# Mutating a nanobody against a Hallella MGMT family protein

Target, an MGMT family protein from Hallella (possibly one domain of it): MKDAKADKRREFVEAVYDIVRQIPTGRVLTYGQVATLAGCPHHARQVGFWLSRVPEDMHLPCHRVINSAGRLSPVFPEQRERLVQDGVLFKSNGCVDMNRCQWKL

Starting nanobody: QVQLQESGGGLVQAGGSLRLSCAASGNIFSIYSTGWYRQAPGKEREFVAAIFVGGITAYADSVKGRFTISRDNAKNTVYLQMNSLKPEDTAVYYCASNGRTYWGQGTQVTVSS

Here is the predicted structure of the unmutated complex.
Amino acid sequence: MKDAKADKRREFVEAVYDIVRQIPTGRVLTYGQVATLAGCPHHARQVGFWLSRVPEDMHLPCHRVINSAGRLSPVFPEQRERLVQDGVLFKSNGCVDMNRCQWKL
Amino acid sequence: QVQLQESGGGLVQAGGSLRLSCAASGNIFSIYSTGWYRQAPGKEREFVAAIFVGGITAYADSVKGRFTISRDNAKNTVYLQMNSLKPEDTAVYYCASNGRTYWGQGTQVTVSS
Repeated sequence: MKDAKADKRREFVEAVYDIVRQIPTGRVLTYGQVATLAGCPHHARQVGFWLSRVPEDMHLPCHRVINSAGRLSPVFPEQRERLVQDGVLFKSNGCVDMNRCQWKL
Repeated sequence: QVQLQESGGGLVQAGGSLRLSCAASGNIFSIYSTGWYRQAPGKEREFVAAIFVGGITAYADSVKGRFTISRDNAKNTVYLQMNSLKPEDTAVYYCASNGRTYWGQGTQVTVSS
């Protein structure tokens, strides 16, 4: 017999993976956008938690998820390089140019 | 295992309309996003439209204002309403779910000038 709360958590994690997998090369989403698209708009911190635990063999483009200000994660040192390789544009202050690169849904 | 089947393709004159359907073998559209992709001869498969779990939709710039994606959970079906069709919309249209993990077989859309 499965716990209903564990099933809902699993469904949320699967929805997060599904959304992140779809982010186009050269585009980014915010943690809040991913949470909203997953049907759980108040769970942006949970998105960050689960993306930090993605198994390496899944090859998810987690580098394409950033905060609403366009600031990169301080604990993801290769994130900038991967975004540059995607063609993502940066402002002079080091943040992503969200006006040009945010995936507009 | 999830199975997706597209239908509704065909030959239509420019300016016309078609409605594509994507039926799933299980109730997956409440858990996973679903999208439409297309591939013209000699070109790479490209994104057309998506509908997410929460109901938010997304479109490629080339189809915004002309195409509408929708979902009917009672029928386990996702639709793509295509209006104001152009010859450049000619392609095989594919339904995909859970990102691009599950794919249908495709349905041909041909728009004559």

The target's site is mostly helical, comprising Glu11, Glu14, Ala15, Asp18, Ile19, Arg21, Gln22, Thr36, Leu37 and Ala38, with Gly39, Trp103 and Leu105 in loops. Initially, the nanobody's CDR1 and CDR3 meet the polar residues, including through hydrogen bonds from its Ser33 to target Asp18 and Gln22, while CDR2 covers a hydrophobic patch around target Leu37.

Every structure and outcome here is computed, and none is measured. Numbering is sequential along each chain, without an antibody scheme. All mutations are in the nanobody, and each design is built on and compared with the incumbent, the best design so far.

## Design 1: glycine 99 to leucine, arginine 100 to glycine

Q: What do these neighboring CDR3 mutations do?

A: They are predicted to impair binding. Gly99 hydrogen-bonds through its backbone to target Asp18, and Arg100 grazes target Arg21. The mutant has no reliable pose, leaving the cause unclear, and the starting design remains the incumbent.

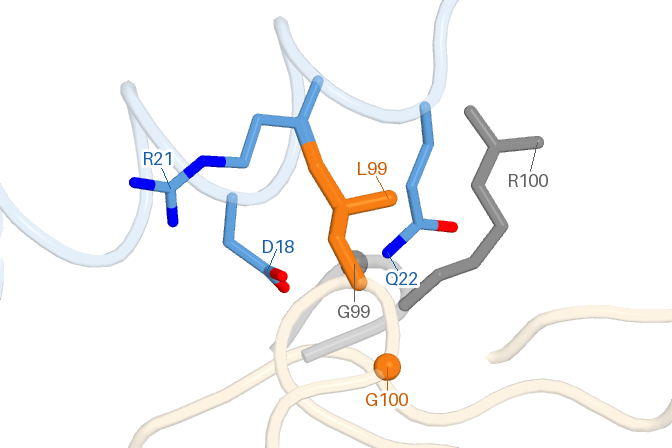
Glycine 99 to leucine and arginine 100 to glycine, with old side chains gray, new ones orange and target Asp18, Arg21 and Gln22 blue. Throughout, dashed lines are the polar contacts of just the one model drawn; a bond that most other predictions lack is treated as absent in the text.

## Design 2: asparagine 98 to lysine, glycine 99 to tyrosine

Q: How do two larger CDR3 side chains fare?

A: Predicted affinity is much higher, and this becomes the incumbent. Tyr99 keeps the backbone bond to target Asp18 and adds packing against target Arg21 and Gln22; the nanobody's Phe52 now reaches that glutamine too. Lys98 gives up asparagine's hydrogen bond to target Arg21 and only brushes target Asp18. The ring's packing is a plausible explanation, although neither mutation is tested alone.

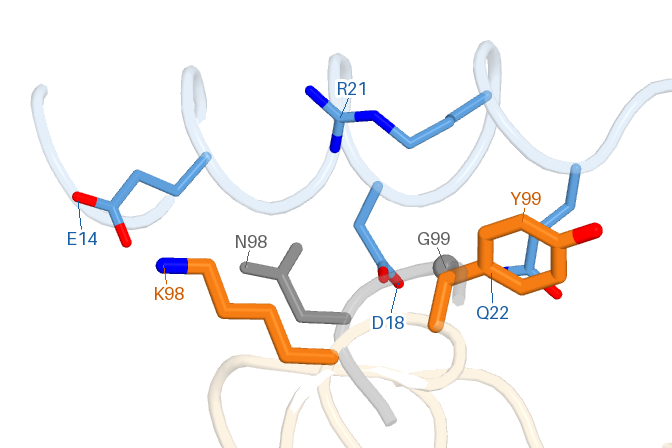
Asparagine 98 to lysine and glycine 99 to tyrosine, with target Glu14, Asp18, Arg21 and Gln22.

## Design 3: glycine 54 to arginine, isoleucine 56 to asparagine

Q: What follows from making CDR2 more polar?

A: The pair is expected to hurt binding badly, and no dependable pose emerges. Gly54 forms a backbone-to-backbone hydrogen bond with target Leu37, against which Ile56 packs. Arginine may crowd this close approach, and asparagine offers a poorer hydrophobic surface.

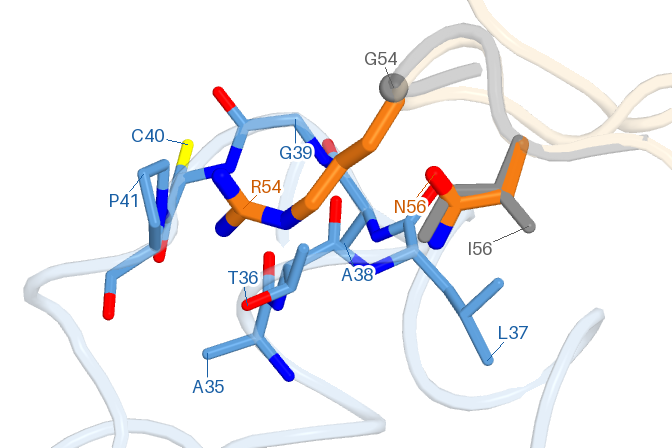
Glycine 54 to arginine and isoleucine 56 to asparagine, overlaid on the earlier pose near target Leu37 and Gly39.

## Design 4: phenylalanine 52 to tyrosine, glycine 54 to tyrosine

Q: What do two tyrosines do in CDR2?

A: They are predicted to diminish binding sharply, leaving the pose uncertain. Phe52 nestles against target Ile19, Gln22 and Leu37, where an added hydroxyl might be costly to bury. A ring replacing Gly54 could also obstruct its backbone bond.

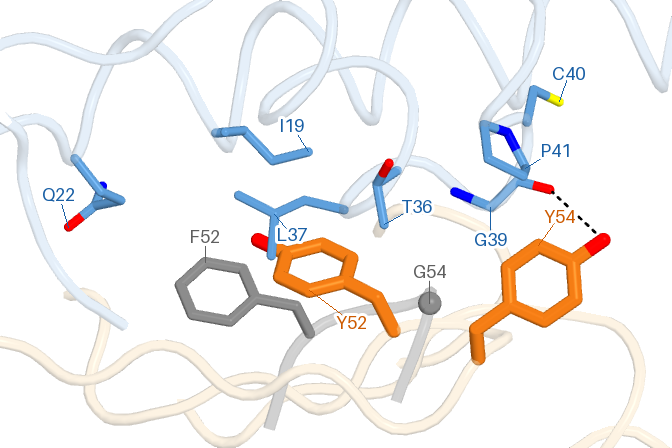
Tyrosines replacing phenylalanine 52 and glycine 54, with target Ile19, Gln22 and Leu37.

## Design 5: tyrosine 32 to lysine, tyrosine 99 to proline

Q: What happens when both tyrosines are replaced?

A: Predicted affinity is far lower, with no trustworthy pose. In CDR1, Tyr32 hydrogen-bonds to target Glu14 and packs against it and target Asp18. Lysine complements their charge but lacks the ring. Proline removes Tyr99's ring and its backbone NH, a likely donor to target Asp18.

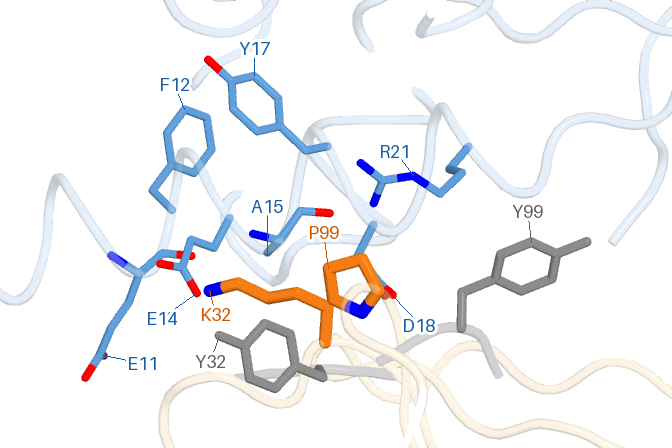
Tyrosine 32 to lysine and tyrosine 99 to proline, overlaid on the earlier pose near target Glu14, Asp18 and Arg21.

## Design 6: threonine 57 to serine, tyrosine 99 to glutamate

Q: How does an acid in CDR3 fare alongside a smaller CDR2 residue?

A: The combination is predicted to impair binding. Glu99 keeps the backbone bond to target Asp18 and packing on target Arg21, gaining a salt bridge to that arginine but losing target Gln22. Ser57 just skims target Leu105, where threonine has no steady contact. An exposed salt bridge may not repay the lost ring.

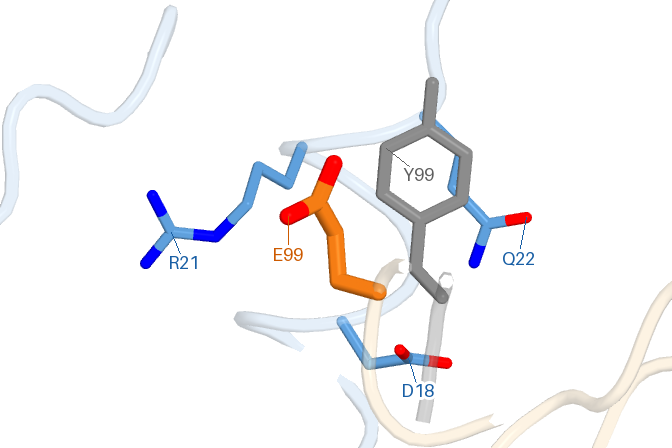
Tyrosine 99 to glutamate, with target Asp18, Arg21 and Gln22.

## Design 7: serine 33 to aspartate, isoleucine 56 to valine

Q: What comes of adding a CDR1 charge and trimming CDR2?

A: This is expected to hurt binding severely, and the nanobody cannot be placed reliably. Ser33 hydrogen-bonds to target Asp18 and Gln22, so aspartate would probably put two negative charges together. Valine removes just one carbon from a side chain touching target Leu37.

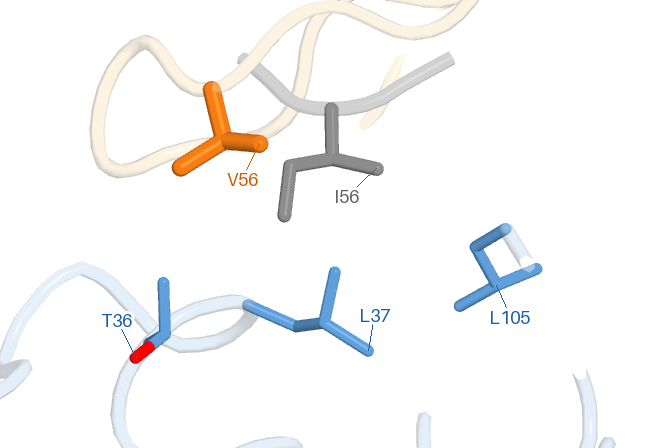
Isoleucine 56 to valine, with target Thr36, Leu37 and Leu105.

## Design 8: tyrosine 32 to arginine, isoleucine 56 to asparagine

Q: How does this CDR1 and CDR2 pairing compare?

A: Predicted affinity is much lower, and the pose is unresolved. Arginine could pair with target Glu14 or Asp18, yet may not reproduce Tyr32's fit. Asparagine again puts a polar group where Ile56 covers target Leu37.

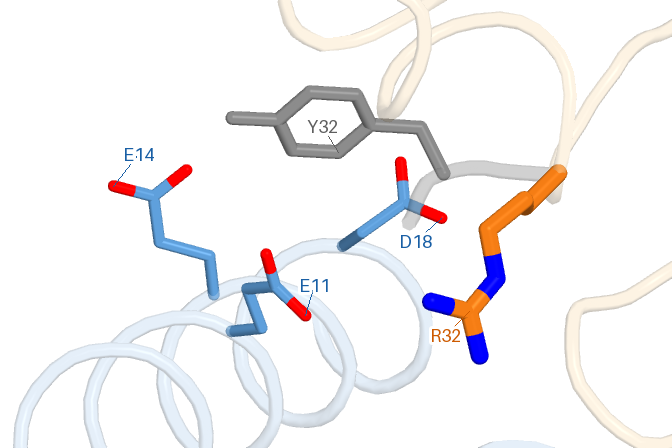
Tyrosine 32 to arginine, overlaid on the earlier pose near target Glu11, Glu14 and Asp18.

## Design 9: phenylalanine 52 to valine, tyrosine 99 to asparagine

Q: What is the effect of shrinking two aromatic residues?

A: It is predicted to diminish binding greatly, with no convincing pose. The two rings both touch target Gln22 and between them cover target Ile19, Arg21 and Leu37. Shorter side chains probably leave gaps.

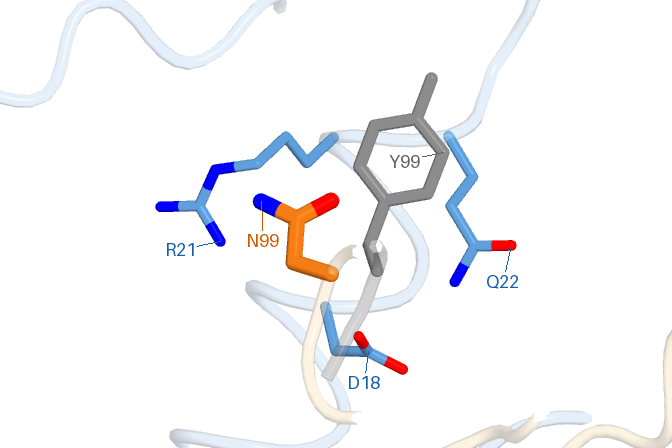
Tyrosine 99 to asparagine, overlaid on the earlier pose near target Asp18, Arg21 and Gln22.

## Design 10: tyrosine 32 to lysine, glycine 54 to glutamate

Q: What do a new base and a new acid do?

A: Together they are predicted to impair binding severely, and no firm pose results. Lysine sacrifices the ring lying on target Glu14 and Asp18, while glutamate brings bulk and charge to the backbone contact with target Leu37. Either could be responsible.

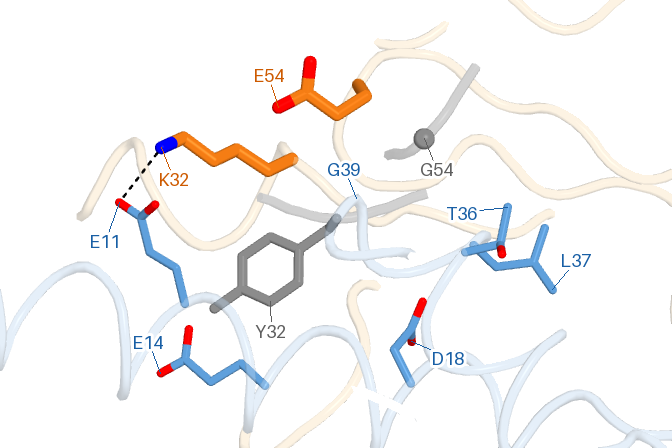
Tyrosine 32 to lysine and glycine 54 to glutamate, with target Glu14, Asp18 and Leu37.

## Design 11: isoleucine 56 to valine, alanine 58 to arginine

Q: What happens when one CDR2 residue shrinks and another grows?

A: The pair is predicted to boost binding greatly and becomes the incumbent. Val56 still packs against target Leu37. Whereas Ala58 hardly reaches target Leu105, Arg58 rests against both it and target Trp103. Arginine's long chain and flat, charged tip suit aliphatic and aromatic neighbors, which may explain the gain, though it is not isolated. Valine's presence here also points to Asp33 as the likelier problem in design 7.

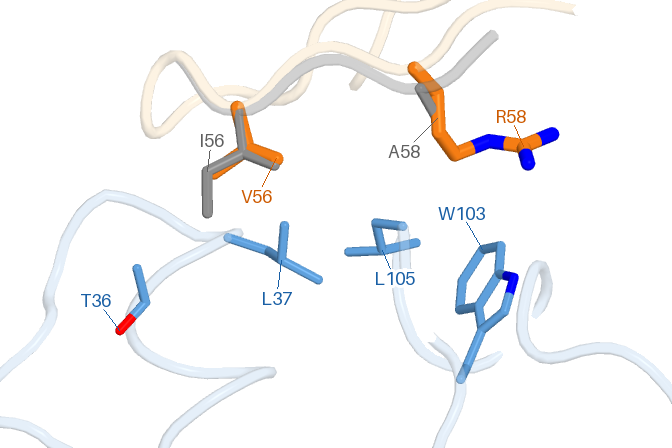
Isoleucine 56 to valine and alanine 58 to arginine, with target Leu37, Trp103 and Leu105.

## Design 12: glycine 54 to histidine, lysine 98 to tyrosine

Q: How do new rings in CDR2 and CDR3 fare?

A: Predicted affinity is far lower, without a credible pose. Lys98 only grazes target Glu14 and Asp18, though its charge may complement them. Histidine could disturb the backbone bond from Gly54 to target Leu37.

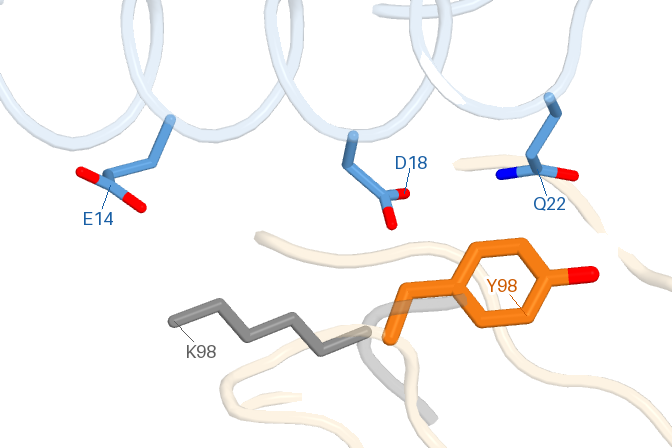
Lysine 98 to tyrosine, overlaid on the earlier pose near target Glu14, Asp18 and Gln22.

## Design 13: arginine 58 to valine, tyrosine 99 to glycine

Q: What follows from shortening these two residues?

A: It is expected to hurt binding considerably. Val58 touches target Leu105 but loses target Trp103. Gly99 retains the backbone bond to target Asp18 without packing on target Arg21 or Gln22, and the nanobody's Tyr32 stops packing against target Glu14. Backbone bonding apparently cannot make up for the lost surface.

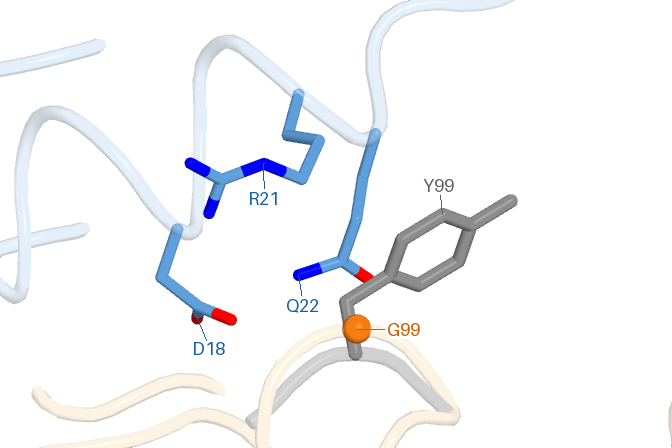
Tyrosine 99 to glycine, with target Asp18, Arg21 and Gln22.

## Design 14: isoleucine 31 to tyrosine, valine 53 to phenylalanine

Q: What if aromatic residues replace two branched ones?

A: The swap is predicted to impair binding heavily, leaving no reliable pose. Ile31 in CDR1 leans on target Glu11. Val53 in CDR2 packs against target Ala38 and shares a backbone hydrogen bond with target Leu37. Rings may be too large for one or both positions.

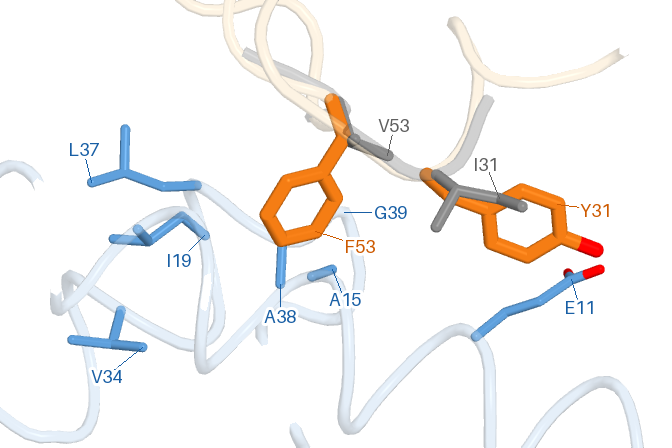
Isoleucine 31 to tyrosine and valine 53 to phenylalanine, overlaid on the earlier pose near target Glu11, Leu37 and Ala38.

## Design 15: tyrosine 32 to asparagine, phenylalanine 52 to leucine

Q: How do smaller residues with related chemistry compare?

A: Predicted affinity is much lower, and the placement is uncertain. Asparagine can hydrogen-bond but may fall short of target Glu14. Leucine is hydrophobic but may not span target Ile19, Gln22, Leu37 and Leu105 as Phe52 now does.

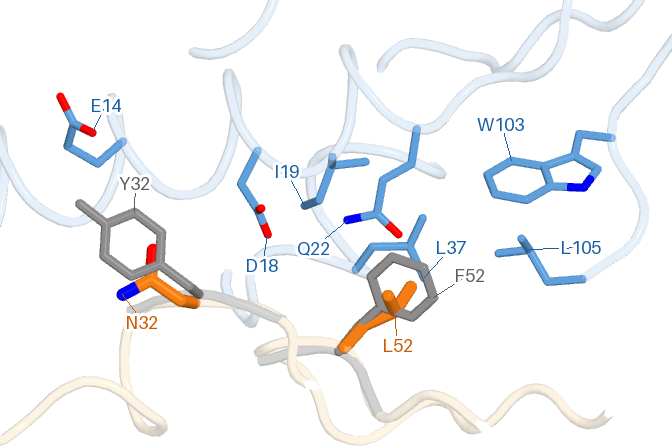
Tyrosine 32 to asparagine and phenylalanine 52 to leucine, overlaid on the earlier pose near target Glu14, Ile19 and Leu37.

## Design 16: isoleucine 31 to methionine, tyrosine 99 to serine

Q: What do a flexible CDR1 residue and a small CDR3 hydroxyl do?

A: They are predicted to diminish binding substantially. Met31 keeps the contact with target Glu11. Ser99 adds hydrogen bonds to target Asp18 and still touches target Arg21, but it and the nanobody's Phe52 both lose target Gln22. Val53's backbone bond to target Leu37 also disappears. Extra hydrogen bonds seem a poor trade for the wider fit.

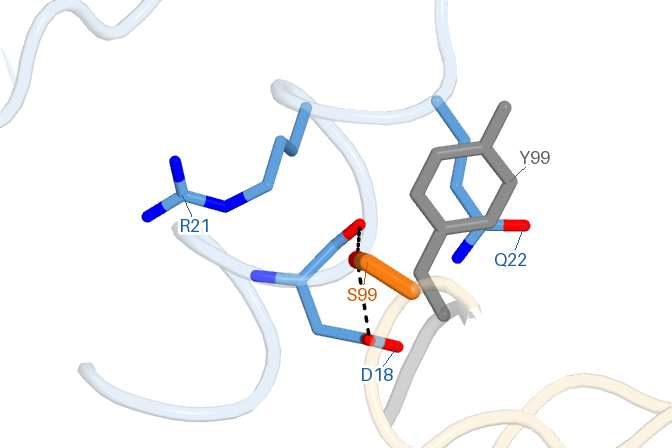
Tyrosine 99 to serine, with target Asp18, Arg21 and Gln22.

## Design 17: glycine 54 to aspartate, lysine 98 to arginine

Q: What results from adding an acid and exchanging one base for another?

A: Predicted affinity is far lower, and no dependable pose forms. Arginine preserves the charge near target Glu14 and Asp18, so suspicion falls more on aspartate, at the backbone contact with target Leu37.

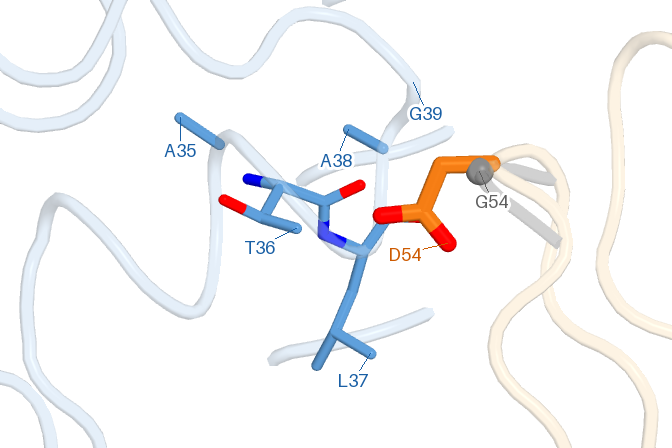
Glycine 54 to aspartate, overlaid on the earlier pose near target Thr36, Leu37 and Gly39.

## Design 18: phenylalanine 52 to tyrosine, glycine 54 to histidine

Q: How do these two polar rings fare in CDR2?

A: They are expected to hurt binding badly, with the pose unresolved. As in design 4, a hydroxyl enters Phe52's largely hydrophobic pocket while a ring may crowd target Leu37, and the effects cannot be separated.

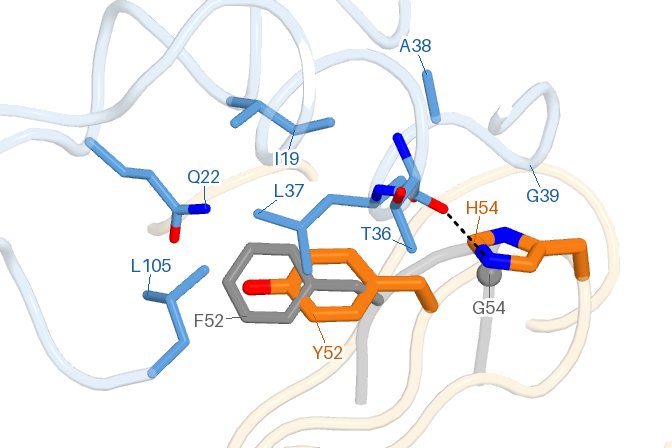
Phenylalanine 52 to tyrosine and glycine 54 to histidine, with target Ile19, Gln22, Leu37 and Leu105.

## Design 19: tyrosine 32 to phenylalanine, glycine 54 to valine

Q: What do two nonpolar replacements do?

A: The pair is predicted to impair binding greatly and yields no trustworthy pose. Phenylalanine keeps Tyr32's ring but lacks its hydroxyl for bonding to target Glu14. Valine may deny position 54 the room or backbone shape that glycine allows beside target Leu37.

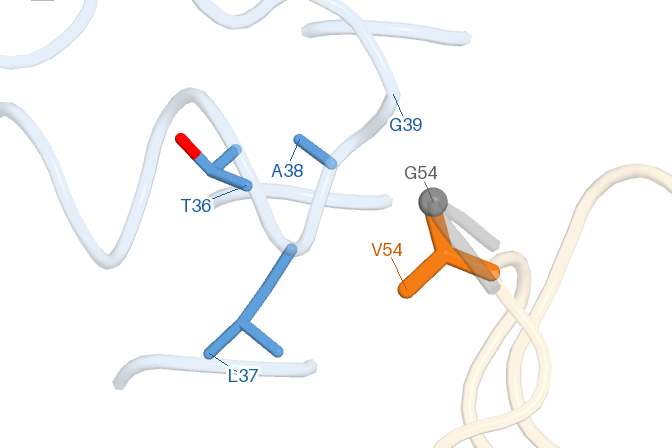
Glycine 54 to valine, with target Thr36, Leu37, Ala38 and Gly39.

## What this target wants from a binder

Design 11 is the best overall: QVQLQESGGGLVQAGGSLRLSCAASGNIFSIYSTGWYRQAPGKEREFVAAIFVGGVTRYADSVKGRFTISRDNAKNTVYLQMNSLKPEDTAVYYCASKYRTYWGQGTQVTVSS

It carries Val56, Arg58, Lys98 and Tyr99. Its modelled interface is confident, and its predicted affinity is much higher than the starting nanobody's.

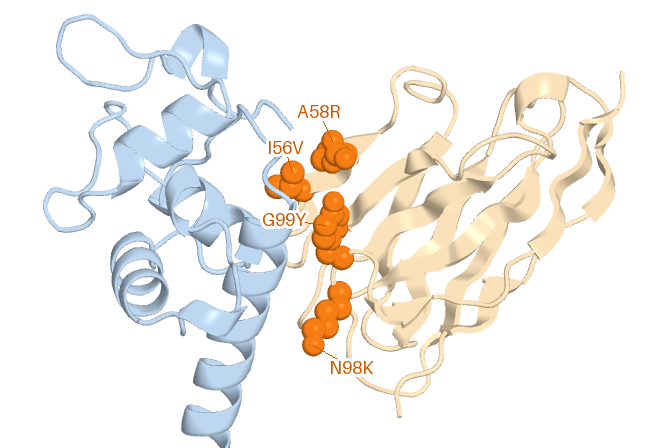
The final complex, with the target pale blue, the nanobody pale orange and side chains that differ from the start as orange spheres.

On the target's polar face, the predictions favor Tyr32 against target Glu14 and Asp18, a small neutral hydrogen-bonding residue like Ser33 at target Asp18 and Gln22, and Tyr99 across target Arg21 and Gln22. Ile31 covers target Glu11, while Lys98 makes little direct contact.

On the hydrophobic patch, they favor Phe52's nonpolar ring, compact aliphatic residues at 53 and 56, and a long side chain like Arg58 reaching target Trp103 and Leu105. Gly54, bonded to the backbone of target Leu37, appears best left alone: every design replacing it loses a reliable pose.

The predictions weigh against an acid at 33, a polar residue at 56, and replacing the aromatics at 32, 52 or 99, even when a substitute at 99 gains a salt bridge or hydrogen bonds. Because all mutations come in pairs, each single-position preference remains an inference.